Client: My target is the MI domain of pre-mRNA-splicing factor CWC22 from Debaryomyces hansenii: NYQKTVYLTVMSSMSSDEAVHKLIKLNFKKSNEEKYKNNEILVDMIIKCCSQEKTYSKYYGVIGEKLCSMNKSWHTIFIDTFKKYYSTIHQFETNSLRNIGKFFGHLFASDKLAIERSWNVIR

The starting binder is this antibody Fv: VH: QVQLVQSGAEVKKPGASVKVSCKASGYDFIEYNMNWVRQAPRQGLEWMGMIIIFNGETRYAQKFKDRVTMTRDTSTSTVYMELSSLRSEDTAVYYCARQPLRPQGFALDYWGQGTLVTVSS VL: DIVMTQTPLSLSVTPGQPASISCRSSESLEASDYPIRLYWYLHKPGQPPQLLIYLVSNRASGVPDRFSGSGSGTDFTLKISRVEAEDVGVYYCMQANRYPFTFGGGTKVEIK

Where do they meet?

Consultant: At a mostly helical site, with a short loop running from target Ser13 to Ser15. Both antibody chains gather around Met14 in that loop. The heavy chain also covers target Leu8, Met11 and Ser12, while the light chain reaches Ser16 and Val62.

Antibody residues carry HC or LC for heavy or light chain, and numbering is sequential along each chain. Each mutant is built on and compared with the template, the best design so far. Every structure, gain, loss and tie here is a computational estimate, not a measurement.

Client: What does LC D33Y do?

Consultant: Predicted binding is weaker. LC Asp33, in CDR-L1, hydrogen-bonds to both the backbone and the side chain of target Ser16. Tyrosine lies against target Ser16, Lys58 and Val62 and keeps a backbone bond to Tyr59, but the Ser16 hydrogen bonds disappear. A larger surface seems a poor trade for a well-placed carboxylate.

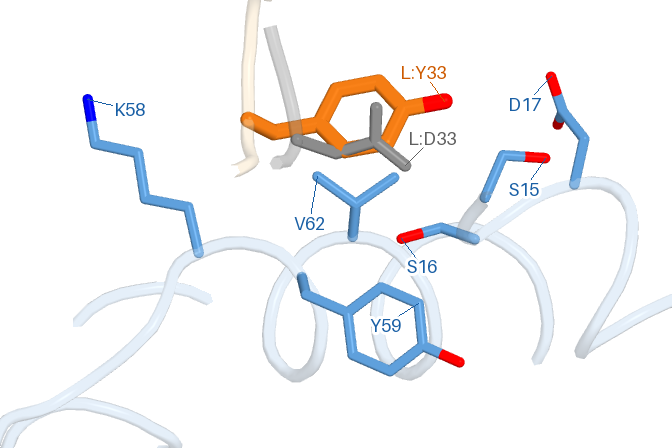
LC D33Y, with the old side chain in gray, the new one in orange and target residues including Ser16, Lys58 and Val62 in blue. The close-ups each come from a single predicted structure, whose polar contacts are dashed; only those that persist from model to model count as bonds in the text.

Client: And LC F101R?

Consultant: It ranks slightly lower. In CDR-L3, LC Phe101 rests against target Met14, whereas arginine finds no lasting partner. An aromatic ring probably suits the nonpolar methionine better than a charged group does. New contacts elsewhere, including a salt bridge from HC Asp28 to target Lys4, may soften the loss.

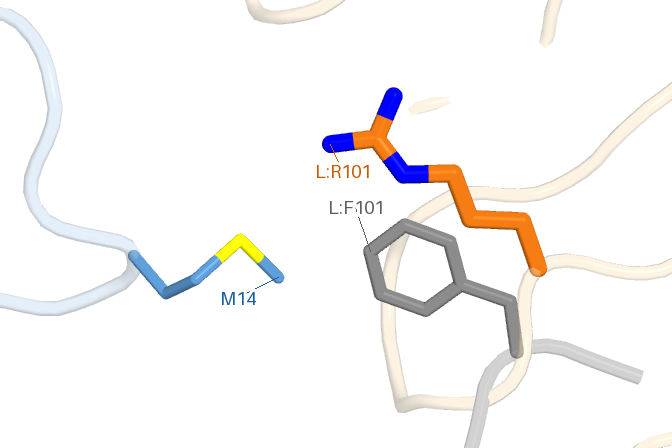
LC F101R beside target Met14.

Client: What about HC R102T together with LC D33L?

Consultant: Predicted affinity falls sharply. HC Arg102, in CDR-H3, lies along target Met11 and Tyr59. Threonine preserves the backbone hydrogen bond to Met11 but gives up that packing. LC Leu33 touches target Lys58 and Val62 and cannot replace aspartate's bonds to Ser16. Both swaps could contribute, and this mutant doesn't separate them.

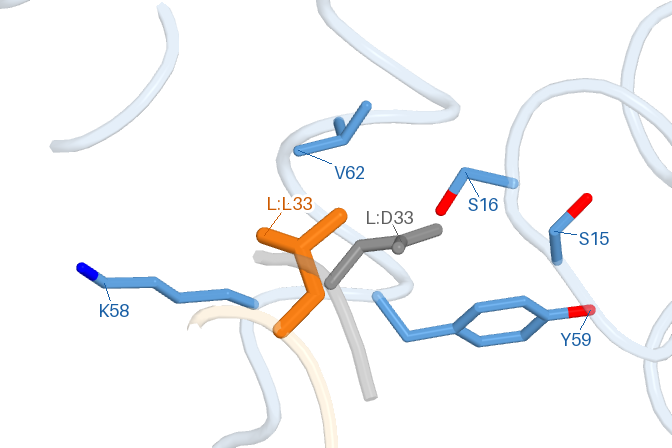
The LC D33L swap near target Ser16, Lys58 and Val62.

Client: How does LC D33V fare on its own?

Consultant: Computed binding goes down. Valine makes nonpolar contact with target Lys58, Tyr59 and Val62, but aspartate's hydrogen bonds are gone. Neighboring LC Tyr34 picks up a bond to the backbone of target Ser16, apparently without making up the difference.

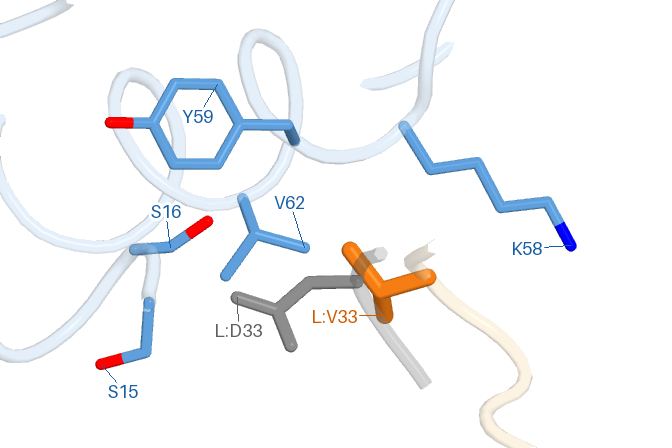
LC D33V with target Ser16, Lys58, Tyr59 and Val62.

Client: What happens next door, with LC Y34H?

Consultant: Predicted affinity is essentially unchanged, so the template stays. LC Tyr34 leans on target Ser15, while histidine only grazes Met14. That suggests the Ser15 contact contributes little.

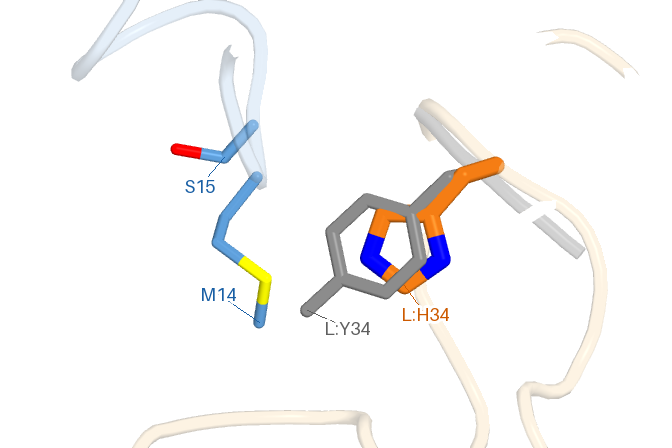
LC Y34H next to target Met14 and Ser15.

Client: And LC D33I?

Consultant: This mutant ranks lower. Isoleucine meets target Lys58 and Val62 but loses Ser16. Meanwhile HC Arg102 leaves target Tyr59 for a salt bridge with Glu53. Tyrosine, valine and isoleucine differ in shape, yet all forfeit the Ser16 hydrogen bonds, which is the likeliest common cause.

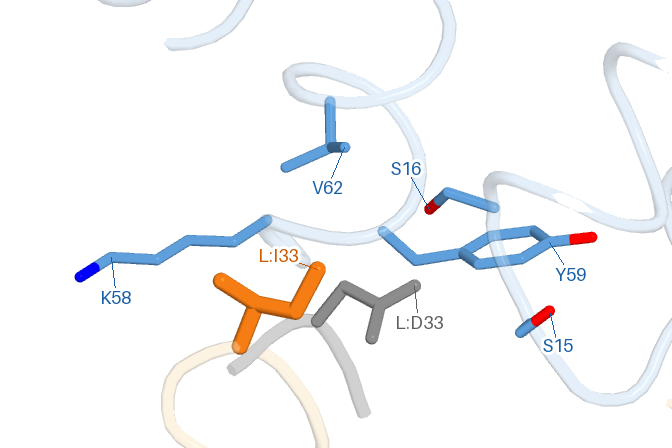
LC D33I among target Ser16, Lys58, Tyr59 and Val62.

Client: What does HC E57W bring?

Consultant: A large decrease in predicted affinity. HC Glu57, in CDR-H2, forms a salt bridge with target Lys22. Tryptophan can lie against the lysine but offers no opposite charge, and the bridge from HC Arg59 to target Glu18 also vanishes. The cost may come from the missing charge, the added bulk or both.

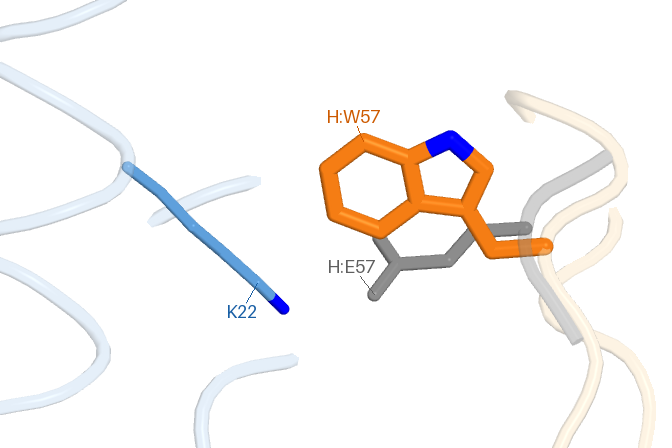
HC E57W beside target Lys22.

Client: How about HC R102S alone?

Consultant: Predicted binding is weaker. Like threonine, serine keeps the backbone bond to target Met11 but loses arginine's packing against Met11 and Tyr59. HC Pro103 takes up contact with both, seemingly as an incomplete substitute. I infer that arginine's long reach matters, since it offers a packing surface as well as a charge.

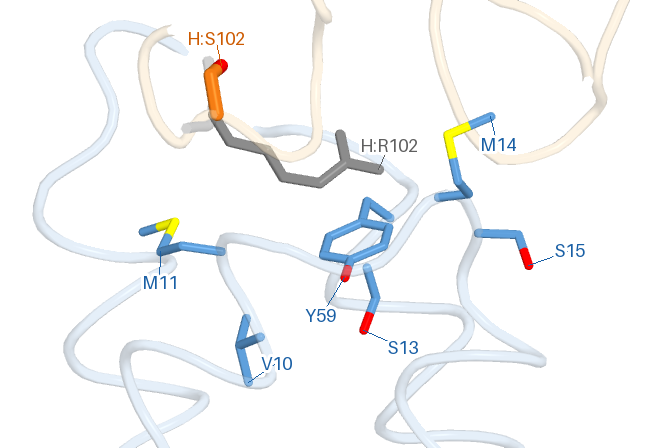
HC R102S with target Met11, Met14 and Tyr59.

Client: What if LC R37W is combined with LC A96I?

Consultant: Predicted affinity rises, and this mutant becomes the template. In CDR-L1, tryptophan keeps the contact that LC Arg37 has with target Met14, though not its hydrogen bond to the backbone. In CDR-L3, isoleucine presses against the same methionine, which alanine hardly reaches. LC Tyr99 lets go of it, while HC Pro103 gains target Met11 and HC Phe106 gains target Ser12. A snugger nonpolar enclosure for Met14 is a plausible reason, but neither swap can be credited alone.

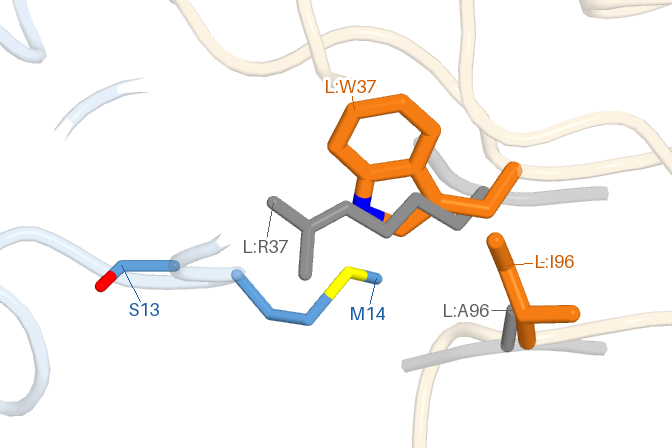
LC R37W and LC A96I near target Ser13 and Met14.

Client: On that template, what does HC F106S do?

Consultant: Computed binding goes down steeply. HC Phe106, in CDR-H3, spans target Ser12 and Met14, and serine holds on to neither. Target Met14 also loses its contact with LC Ile96 and a backbone hydrogen bond from HC Arg102. The ring may therefore both cover the methionine and help position its other neighbors.

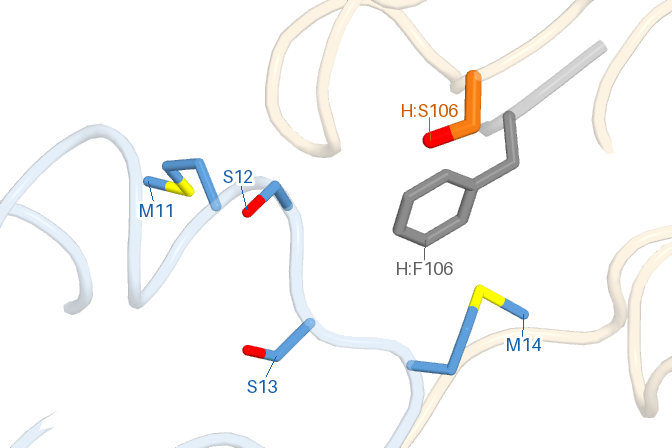
HC F106S opposite target Met11, Ser12, Ser13 and Met14.

Client: And HC P103V?

Consultant: It ranks about level with the template and isn't kept. Valine touches target Met11 just as proline does, so either compact nonpolar residue seems adequate at this point in CDR-H3. A salt bridge from HC Glu31 to target Lys4 drops out with no evident penalty.

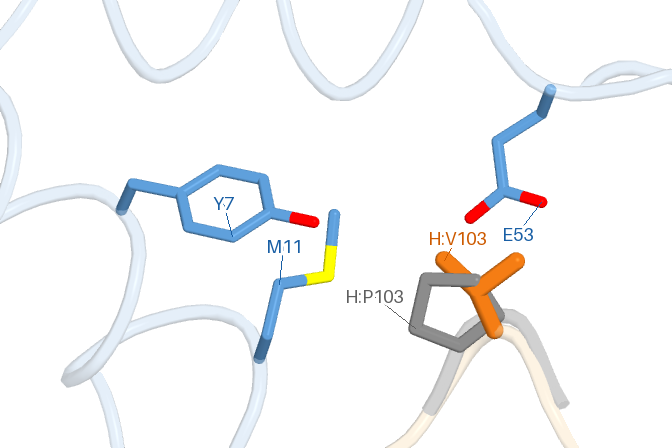
HC P103V with target Tyr7, Met11 and Glu53.

Client: What comes of HC N33H?

Consultant: Predicted binding holds steady, and the template stands. HC Asn33, in CDR-H1, has no consistent contact with the target. Histidine reaches target Ser12, and packing grows elsewhere around Ser13 and Met14, but HC Arg59 loses its bridge to target Glu18. These changes may cancel, or each may be minor.

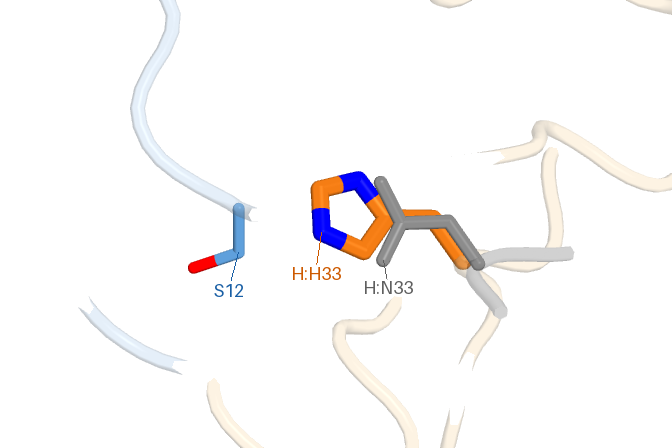
HC N33H beside target Ser12.

Client: How about HC I52N?

Consultant: There is no real change in predicted affinity, so the swap is left out. Both side chains only brush target Ser12 from CDR-H2, and isoleucine also skims Lys22. The salt bridges to target Lys4, Glu18 and Lys22 all disappear. That they can go so cheaply suggests broken bridges alone don't explain HC E57W.

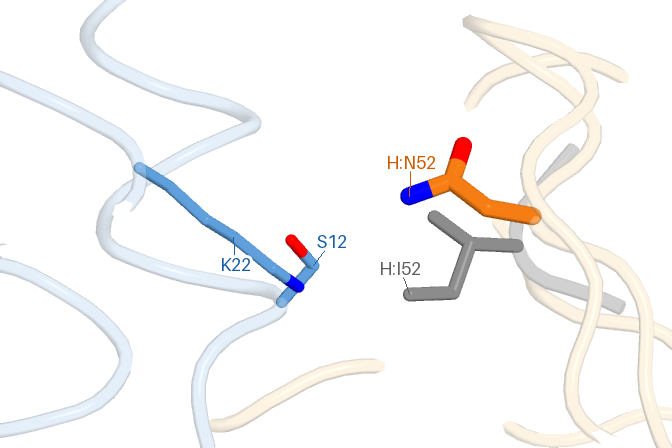
HC I52N with target Ser12 and Lys22.

Client: What does LC N97T do?

Consultant: Predicted binding is stronger, and the swap joins the template. Neither asparagine nor threonine makes a stable target contact from this CDR-L3 position, so direct contacts don't explain it. However, LC Trp37 gains a hydrogen bond to the backbone of target Met14, and LC Tyr99 returns to that methionine, while the bridge to target Glu18 is lost. Threonine may act indirectly by adjusting the loops.

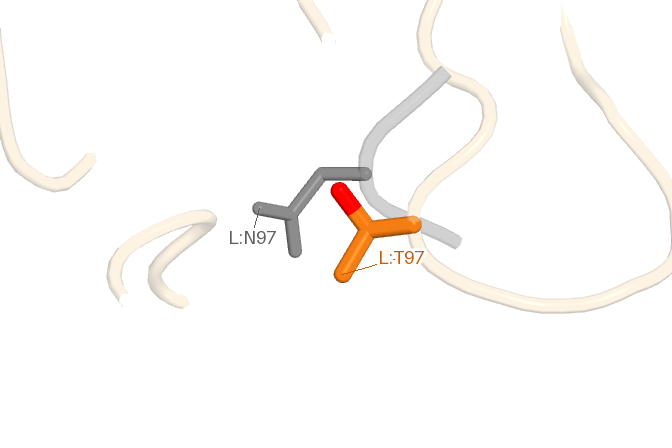
LC N97T, with no target residue close enough to be drawn.

Client: And HC L101V paired with HC F106S?

Consultant: The pair ranks far lower. In the template, these CDR-H3 residues cover adjoining patches, HC Leu101 on target Met11 and Ser12, and HC Phe106 on target Ser12 and Met14. The mutant can't be placed reliably on the target, so its contacts are unknown. Shrinking both plausibly removes central packing, but HC F106S is already very costly alone, and the valine's share is unclear.

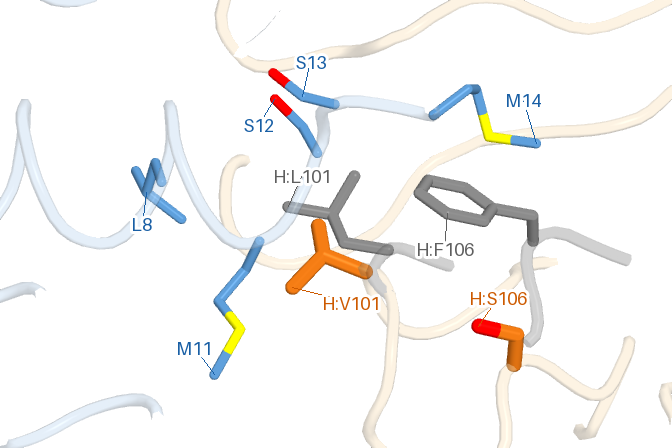
HC L101V and HC F106S with target Leu8, Met11, Ser12 and Met14.

Client: What about HC F54D?

Consultant: Predicted affinity decreases greatly. HC Phe54, in CDR-H2, covers target Leu8 and Thr9 on a helix, and aspartate retains only Leu8. Across the interface, LC Trp37 loses its hydrogen bond to target Met14 and LC Tyr99 slips off it. A carboxylate prefers water, so it is probably a poor replacement for a ring beside leucine.

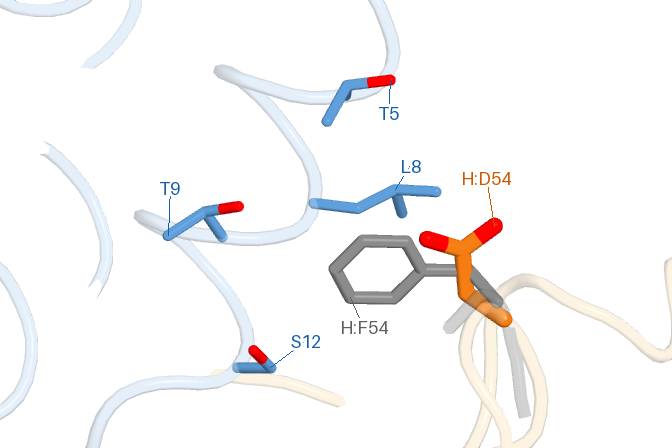
HC F54D facing target Thr5, Leu8, Thr9 and Ser12.

Client: What happens with HC R102I plus LC D33N?

Consultant: Predicted binding is much weaker. In the template, HC Arg102 lies against target Met11 and Tyr59 and hydrogen-bonds to the backbones of Met11, Ser13 and Met14, while LC Asp33 bonds twice to target Ser16. The mutant's position on the target is too uncertain to say which contacts survive. Isoleucine's side chain cannot form hydrogen bonds, and asparagine has aspartate's shape without its charge, so either swap or both could be responsible.

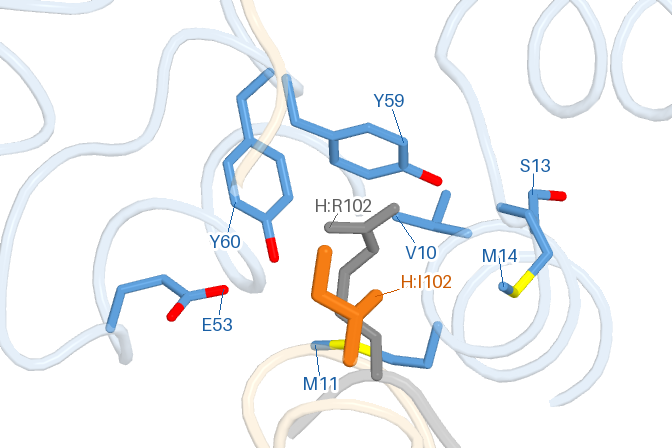
The HC R102I swap near target Met11, Ser13, Met14 and Tyr59.

Client: How does HC N33L compare?

Consultant: Computed binding goes up, making this the new template. Asparagine here just skims target Ser12, and leucine lightly touches both Ser12 and Met14. HC Phe106 extends to target Ser13, and HC Arg59 no longer sits near the like charge of target Lys22, although LC Tyr99 leaves target Met14. Leucine may suit the nonpolar surroundings better than asparagine or histidine, but such faint contacts make that tentative.

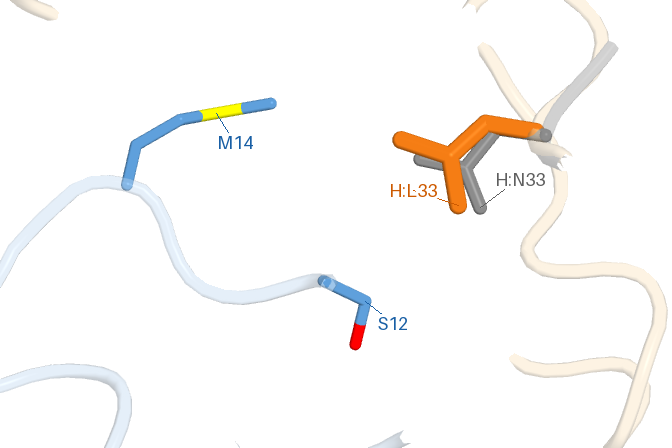
HC N33L beside target Ser12 and Met14.

Client: And LC Y34H on this template?

Consultant: It ranks about the same and isn't carried forward. Histidine again trades tyrosine's contact with target Ser15 for a faint touch on Met14. Nearby, LC Asp33 loses its backbone bond to target Tyr59 and its contact with Val62, while HC Glu31 gains packing against target Lys4. Either ring appears acceptable at this position.

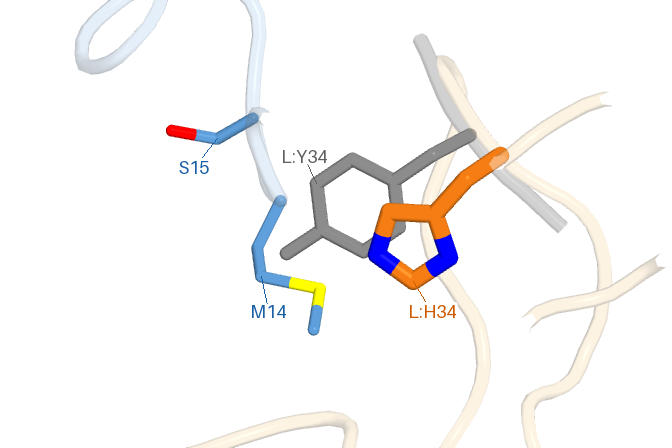
LC Y34H with target Met14 and Ser15.

Client: Which design comes out best overall?

Consultant: The one carrying HC N33L with LC R37W, LC A96I and LC N97T. It ranks far higher than the starting Fv, and its interface is predicted with confidence. Its sequence is: VH: QVQLVQSGAEVKKPGASVKVSCKASGYDFIEYLMNWVRQAPRQGLEWMGMIIIFNGETRYAQKFKDRVTMTRDTSTSTVYMELSSLRSEDTAVYYCARQPLRPQGFALDYWGQGTLVTVSS VL: DIVMTQTPLSLSVTPGQPASISCRSSESLEASDYPIWLYWYLHKPGQPPQLLIYLVSNRASGVPDRFSGSGSGTDFTLKISRVEAEDVGVYYCMQITRYPFTFGGGTKVEIK

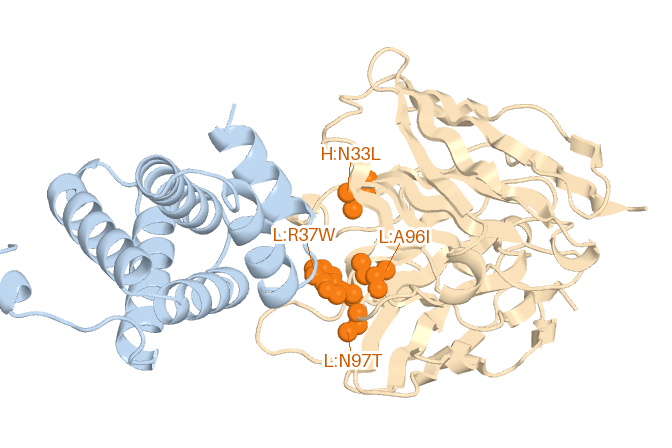
The whole final complex, with the target in pale blue, the binder in pale orange and the side chains that differ from the start as orange spheres.

Client: So what does this target want from a binder?

Consultant: The predictions favor a nonpolar enclosure around target Met14, built from HC Phe106, LC Trp37, LC Ile96 and LC Phe101, with HC Leu33 at its edge. They also prefer LC Thr97 to asparagine, perhaps for an indirect reason. Along the adjoining helix, they favor the ring of HC Phe54 over target Leu8 and the long side chain of HC Arg102 across target Met11 and Tyr59, where it can also bond to the loop's backbone. HC Leu101 covers that helix too, though its own contribution isn't isolated. Opposite target Ser16, they favor the short, hydrogen-bonding carboxylate of LC Asp33.

There is some latitude at LC Tyr34, HC Ile52 and HC Pro103, and the outer salt bridges appear less important than the central packing. The predictions argue against aromatic or branched nonpolar replacements for LC Asp33, tryptophan in place of HC Glu57, a small side chain in place of HC Arg102 or HC Phe106, and a charge in place of HC Phe54 or, more mildly, LC Phe101.